How does a small protein grip a surface that is part grease, part charge and part bare backbone? That is the problem posed by the Arm DNA-binding domain-containing protein of Phocaeicola sartorii. The site offers a strand edge open to hydrogen bonding, with lysines and arginines nearby, and leucines and isoleucines stretching toward a helix.

The target: MATVNFYLDTRRAKANNKYPIKLRIQHESKLLLSTGFDSTIEAWDGSCYNKKEPNYKYKNAALRNIFVAVEN

The starting design, an 84-residue minibinder: EEEAAFDFEFEYEVEEEGDVEELIPLLLAALMAQMSMLSSKKQAEAFKDFVDKAWEFVEENSSSPSSKSAFEELFSKVSALASQ

This is the structural model for those sequences.
Amino acid sequence: MATVNFYLDTRRAKANNKYPIKLRIQHESKLLLSTGFDSTIEAWDGSCYNKKEPNYKYKNAALRNIFVAVEN
Amino acid sequence: EEEAAFDFEFEYEVEEEGDVEELIPLLLAALMAQMSMLSSKKQAEAFKDFVDKAWEFVEENSSSPSSKSAFEELFSKVSALASQ
């Protein structure tokens, strides 16, 4: 079964200590694609934004929409 | 919607061609969900380049005519959004 999760890509720093949030789709092969969102390490709890991120509820809802569309 | 300075990156590791076929419907679903959240022509143009890369991956790694057709259609939809 393929797995789907969000991944904060700390391999690539942007300005202001922001890193891109990517979607990882994996079985034996792996796809890693940008979501268009980014976060500091402090604002990301490993799976979603915490309340240190401005508008975190809205941003998490946007990320969840992608996840729900893919998860099956 | 914040799509600050972004490189849309698409990375992949293919272990077997048949394994890729399981991932492609999920990739399509993800791209369709992201397309539905675009709010400007600028976002649509950047997203179009991203879809083009995904389509290239499908053309090279899938043997499914229906998968290839689906990505061609997705690219057409994004191209239309980017134009108007």
């Amino acid at each position: 079964m393929a797995t789907v999760n969000f991944y904060l890509d700390t391999r690539r720093a942007k300005a202001n200590n922001k890193y891109p949030i990517k979607l990882r789709i994996q079985h034996e092969s792996k796809l890693l694609l940008s979501t268009g969102f980014d976060s500091t390490i402090e604002a990301w709890d490993g799976s979603c934004y915490n309340k240190k991120e401005p508008n975190y509820k809205y941003k998490n809802a946007a990320l969840r929409n992608i996840f729900v569309a893919v998860e099956n | 919607e914040e799509e600050a300075a972004f490189d849309f990156e698409f990375e992949y590791e293919v272990e077997e061609e048949g394994d890729v076929e399981e991932l492609i419907p999920l990739l399509l679903a993800a791209l369709m969900a992201q397309m539905s959240m675009l709010s400007s022509k600028k976002q649509a143009e950047a997203f179009k380049d991203f879809v083009d890369k995904a389509w290239e991956f499908v053309e090279e790694n899938s043997s499914s005519p229906s998968s290839k057709s689906a990505f061609e259609e997705l690219f057409s939809k994004v191209s239309a959004l980017a134009s108007q």

All structures and outcomes here come from computation, with no experiment behind them. At the start, the binder lays a strand along the target's strand edge and sets its first helix against the nonpolar patch. Each variant is made from the running best and compared with it. Target residues are always marked as such, and all others belong to the binder.

Problem: Do E2Q, E9F, E22Y and A33M together confer improved recognition of the target?

Solution: No, predicted recognition worsens sharply, and the variant cannot be placed reliably. In the starting design, Glu9 pairs its strand backbone with target Ser34 and forms salt bridges to target Arg12 and Lys22. On the first helix, Glu22 hydrogen-bonds to the backbone of target Ala2 and Ala33 meets target Ile66, while loop residue Glu2 has no lasting partner. Phenylalanine cannot replace those salt bridges, a plausible cost, though no edit is isolated. The starting design stays.

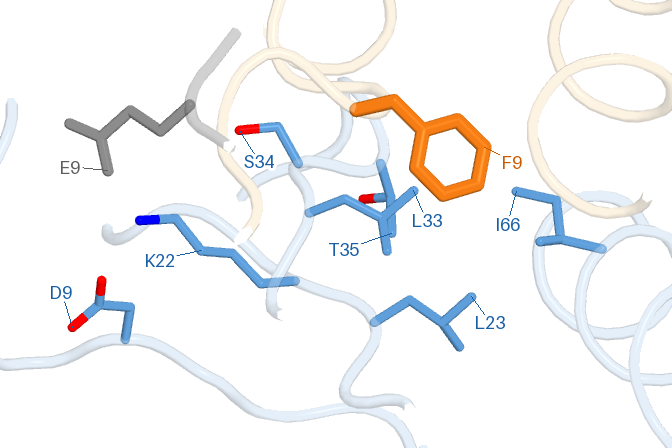
E9F laid onto the earlier pose, with the old side chain gray, the new one orange, and target residues including Asp9, Lys22 and Ser34 blue. Each close-up shows one of several predicted models, with close polar atoms joined by dashes; the text goes by what most predictions agree on, which may be fewer bonds.

Problem: Do A4M, E16S, L26M and Q34I make this binder stickier to the target?

Solution: Yes, it is predicted to be stickier. In the opening loop, Met4 reaches target Gly36 and Phe37, where alanine had no stable contact. On the first helix, Met26 keeps target Ile25 and Val70 and adds target Ala2. Ile34 gives up glutamine's hydrogen bond to the backbone of target Ser34 but nestles against target Thr35 and Ile66. Ser16, like the glutamate before it, only grazes target Ser29. Elsewhere, Ala5 gains backbone pairing with target Gly36, and Phe10 meets target Leu31. Broader nonpolar contact and an anchored loop probably help, but the credit belongs to the group. All four edits enter the running best.

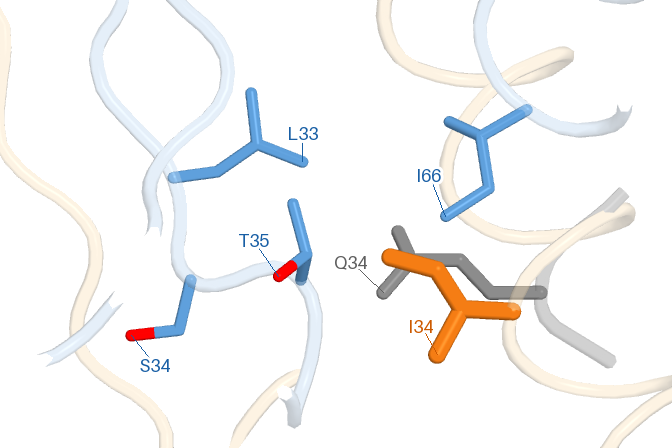
Q34I beside target Leu33, Ser34, Thr35 and Ile66.

Problem: What do A5Y, Y12H, D19Y and L23F do to the interaction with the target?

Solution: They greatly loosen the modelled interaction. Tyr5 loses the backbone pairing with target Gly36. At the start of the first helix, Tyr19 trades aspartate's hydrogen bonds across the target's His27 to Ser29 loop for bonding to target Glu28. Phe23 shifts from target Leu31 toward target His27, strand residue His12 bonds to target Ser29, and Phe8 leaves target Ser34 and Gly36. The added rings may push the binder out of position. None is kept.

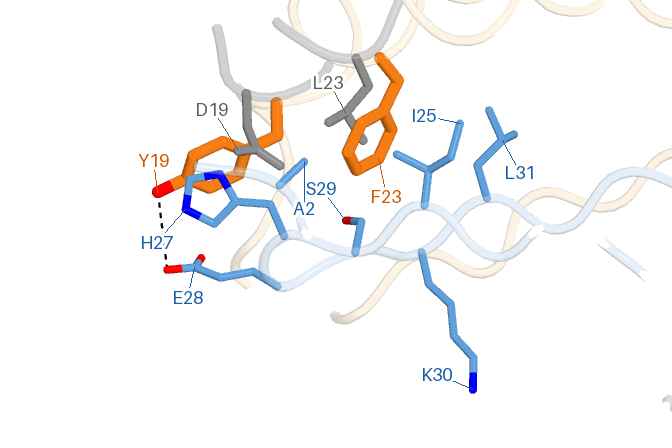
L23F and D19Y with target Ile25, His27, Glu28, Ser29 and Leu31.

Problem: Is E15K harmful or helpful to the complex?

Solution: Neither; the prediction is roughly neutral. Either loop residue rests against target Glu28 and Ser29 and hydrogen-bonds through its backbone to the latter, although the variant loses Glu11's salt bridge to target Arg12. A backbone bond needs no particular side-chain charge, which may explain the tolerance. Glu15 stays.

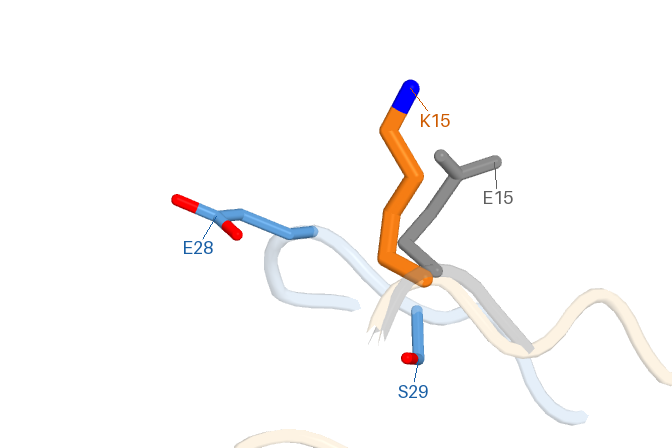
E15K next to target Glu28 and Ser29.

Problem: Would you keep or drop the variant with M4Y, E13Y, A29W and I34S?

Solution: Drop it; predicted binding suffers badly, and no trustworthy arrangement emerges. In the running best, Met4 covers target Gly36 and Phe37, Glu13 pairs backbones with target Lys30, Ala29 skims target Ala69 and Val70, and Ile34 meets target Thr35 and Ile66. Serine removes nonpolar surface while the aromatics demand room, but the cause cannot be assigned.

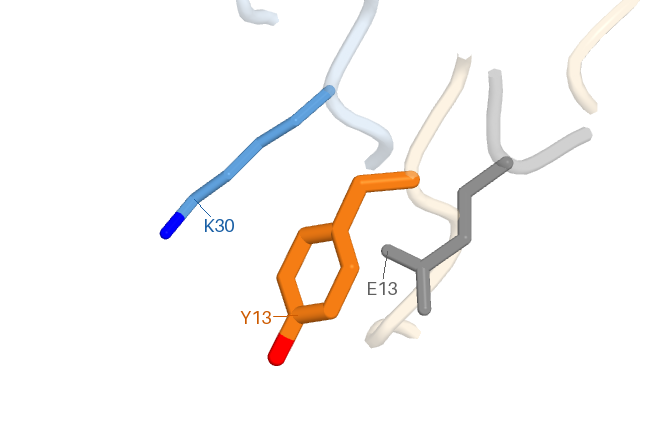
E13Y with target Lys30.

Problem: What is your verdict on F50Q: tighter, looser or the same binding?

Solution: Tighter, by prediction. Phe50, on the second helix, leans on target Leu33. Glutamine preserves that contact and adds a hydrogen bond to the backbone of target Ser34, while binder Leu31 also settles against target Leu33. An amide can satisfy a polar backbone group as a phenyl ring cannot, which probably suits this border between grease and backbone. F50Q joins the running best.

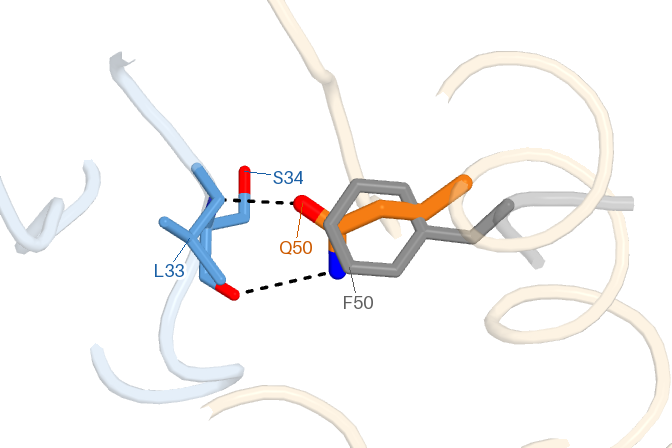
F50Q beside target Leu33 and Ser34.

Problem: Does L27A confer improved recognition of the target?

Solution: No; computed recognition is essentially unaffected. Leu27, on the first helix, lies against target Leu31 and Leu33, which alanine hardly reaches. Phe10 gains contact with target Leu33, perhaps making up the loss. The running best keeps Leu27.

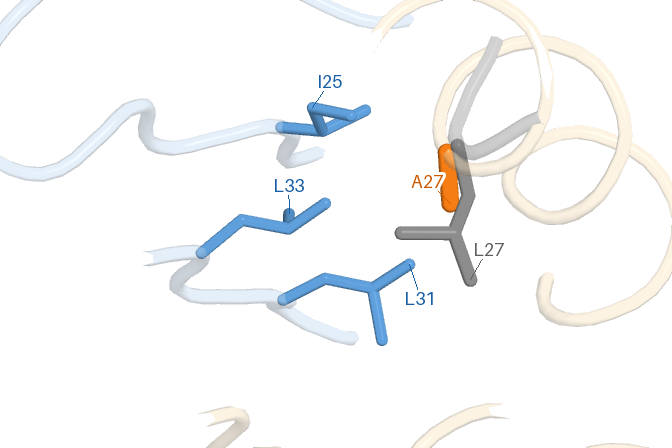
L27A with target Ile25, Leu31 and Leu33.

Problem: Does F8Q make this binder stickier?

Solution: No, it is predicted to be less sticky. The ring of Phe8, just before the strand, lies over target Ser34 and Gly36, whereas glutamine finds no lasting partner. Glu9 also loses its backbone pairing with target Ser34. Glycine leaves the backbone accessible to a flat ring, and that contact may steady the adjoining strand. Phe8 stays.

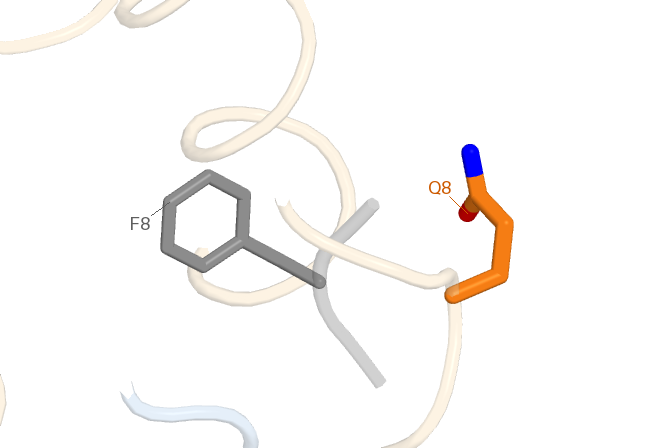
F8Q, with the old binder laid onto the new pose and no target residues drawn.

Problem: What does F10Y do to the interaction?

Solution: It loosens the predicted interaction severely. Strand residue Phe10 contacts target Leu31, but tyrosine merely brushes target Ser34. Met4 and Ala5 lose their hold on target Gly36, and Phe8 leaves target Ser34. New contacts, including a salt bridge from Glu13 to target Arg11, do not compensate. A hydroxyl is costly to bury without a partner, so it may force the interface to rearrange. Phe10 stays.

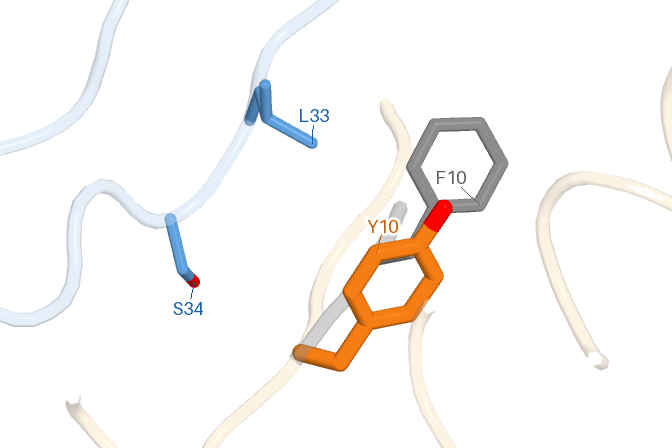
F10Y near target Leu33 and Ser34, with the old binder laid onto the new pose.

Problem: Are D19Y, E22V, I34Y and Q50T harmful or helpful to the complex?

Solution: Very harmful, in the model. Tyr19 lies against target His27 and Glu28 without aspartate's hydrogen bonds. Val22 loses the bond to the backbone of target Ala2, and Thr50 loses both target Leu33 and Ser34. Tyr34 keeps its neighbors and adds target Leu33. The lost hydrogen bonds may outweigh that added contact, though the edits cannot be separated. None is carried forward.

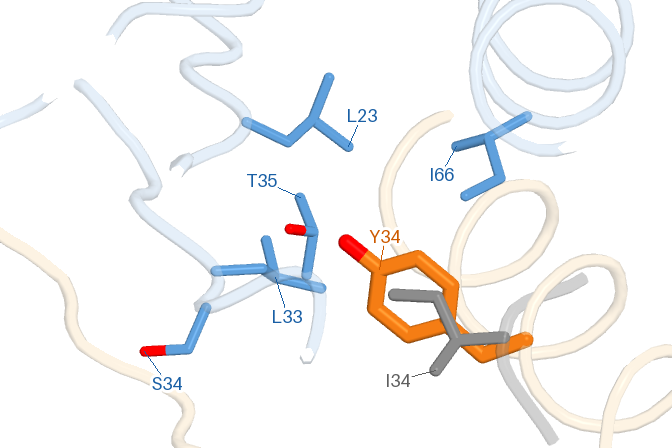
I34Y among target Leu23, Leu33, Ser34, Thr35 and Ile66.

Problem: Would you keep the E1Q variant or drop it?

Solution: Either way; predicted binding hardly shifts. Neither residue at the binder's tip holds on to the target, so the charge there appears unimportant. Glu1 remains.

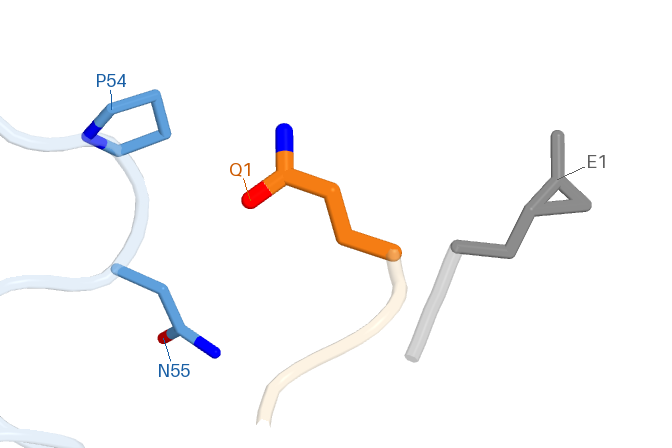
E1Q with target Pro54 and Asn55.

Problem: Do E22R, A29L, I34A and M37E give tighter, looser or the same binding?

Solution: Much looser, as computed. All four sit on the first helix. Ala34 scarcely reaches target Ile66, and Glu37 loses that residue while retaining target Ala62. Arg22 exchanges the bond to target Ala2 for contact with target His27, and Leu29 remains marginal. Met4 also leaves target Gly36 and Phe37. Stripping nonpolar cover from target Ile66 and placing a charge nearby is a plausible cause, though not an isolated one. The running best stands.

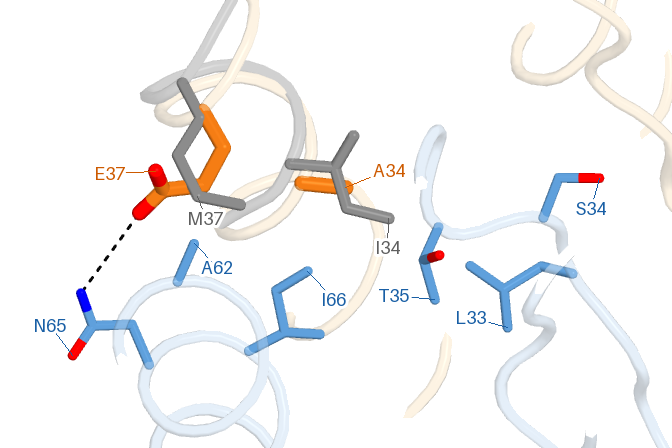
M37E and I34A near target Thr35, Ala62, Asn65 and Ile66.

Problem: Does E22L confer improved recognition of the target?

Solution: No; predicted recognition is about the same. Leucine gives up the hydrogen bond to the backbone of target Ala2, while Asp19 gains contact with target Glu28. That bond seems dispensable, so its loss alone is unlikely to explain the earlier setbacks involving this position. Glu22 remains.

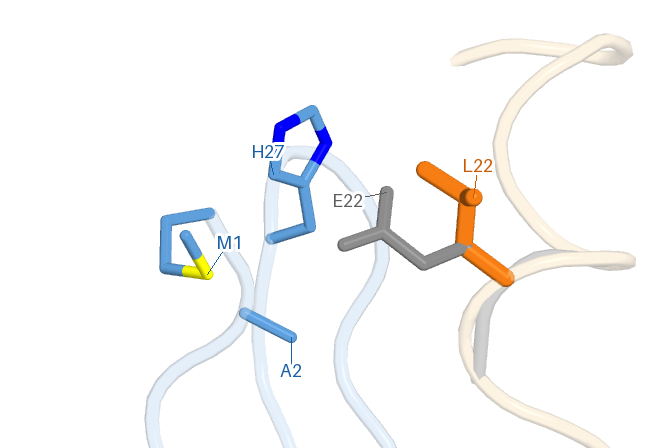
E22L with target Met1, Ala2 and His27.

Problem: Does I34H make this binder stickier?

Solution: No, it is expected to be far less sticky. Histidine still touches target Thr35 and Ile66, and although Glu3 leaves target Tyr58, the contacts do not explain so large a fall. A flat, polar ring may fit beside target Ile66 less well than a branched hydrocarbon. Ile34 stays.

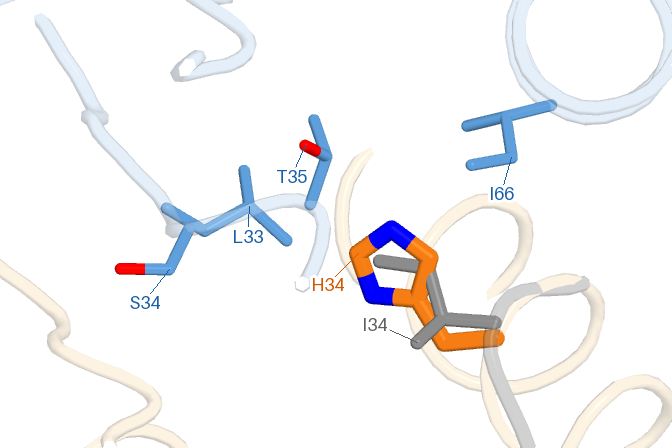
I34H beside target Leu33, Ser34, Thr35 and Ile66.

Problem: What does L31V do to the interaction?

Solution: It loosens the modelled interaction. Binder Leu31 reaches from the first helix to target Leu33, which the shorter valine only grazes. Ala30 and Ile34 now touch that residue and Ala29 meets target Val70, but Glu3 loses target Tyr58. The helix may be shifting to fill the gap without recovering the fit. Leucine stays.

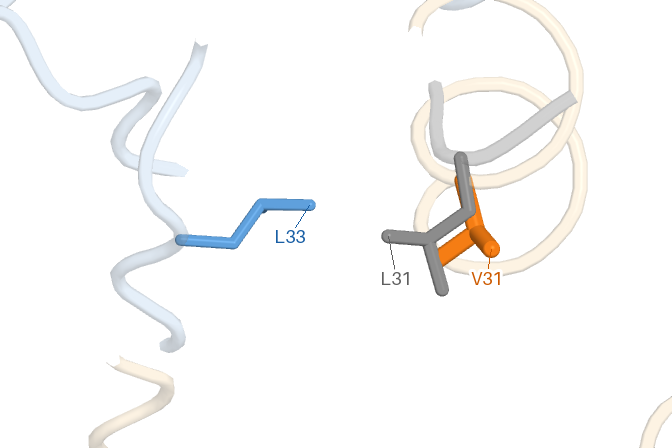
L31V with target Leu33.

Problem: Are E3Y, D19E, A29E and A33P harmful or helpful to the complex?

Solution: Neither; together they are predicted to be roughly neutral. In the opening loop, Tyr3 trades a hydrogen bond to target Asn55 for a seat against target Asn55, Tyr58 and Lys59. Glu19 bonds to target His27 in place of target Glu28 and Ser29. Glu29 stays peripheral, and Pro33 keeps target Ile66 while adding target Ala69. Gains and losses may cancel, or each may be small. None is adopted.

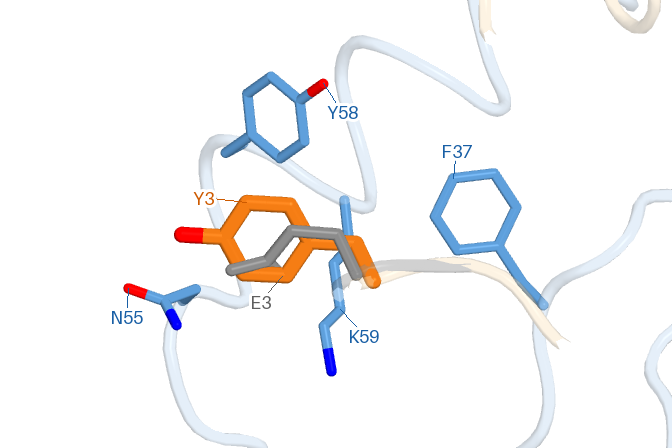
E3Y among target Phe37, Asn55, Tyr58 and Lys59.

Problem: Would you keep the D7E variant or drop it?

Solution: Either way; computed binding holds about level. Loop residue Asp7 forms a salt bridge with target Lys14, which the longer glutamate only brushes. Water competes for exposed charges, so this bridge may be worth little. Asp7 remains.

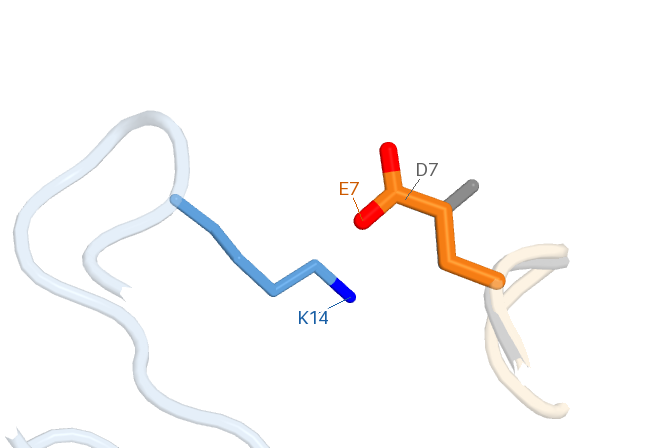
D7E beside target Lys14.

The best design overall carries A4M, E16S, L26M, Q34I and F50Q. Its interface is confidently modelled, and its predicted binding is far better than that of the starting design.

Its sequence: EEEMAFDFEFEYEVESEGDVEELIPMLLAALMAIMSMLSSKKQAEAFKDQVDKAWEFVEENSSSPSSKSAFEELFSKVSALASQ

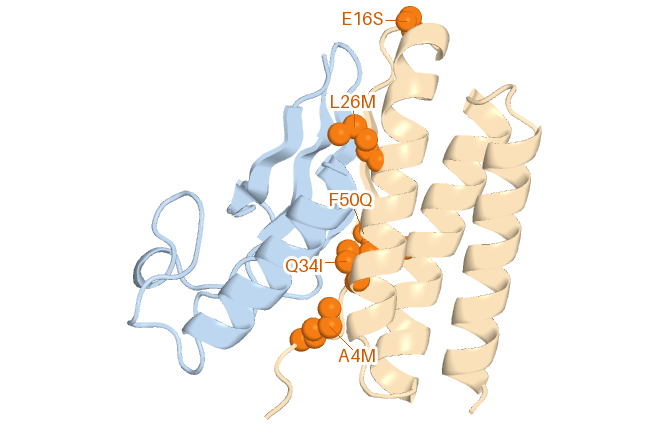
The final complex, with the target pale blue, the binder pale orange and side chains that differ from the start as orange spheres.

What, then, does this target want? The predictions favor a strand whose positions 9, 11 and 13 pair backbones with target Ser34, Leu32 and Lys30, with Glu9 and Glu11 facing the target's basic residues. Single edits support phenylalanine at 8 and 10, leucine's reach at 31, and isoleucine over histidine at 34. They also favor glutamine at 50, where it meets both target Leu33 and the neighboring backbone. Methionines at 4, 26 and 37 extend the nonpolar contact, though their support comes only from grouped edits.

Positions 1, 7, 15, 22 and 27 each tolerate the single substitution tried. The predictions argue against adding a hydroxyl at 10, replacing the ring at 8 with an amide, shortening 31 or placing a polar ring at 34. Overall, they favor closely fitted nonpolar side chains around a paired strand, with polar groups placed where they have a partner.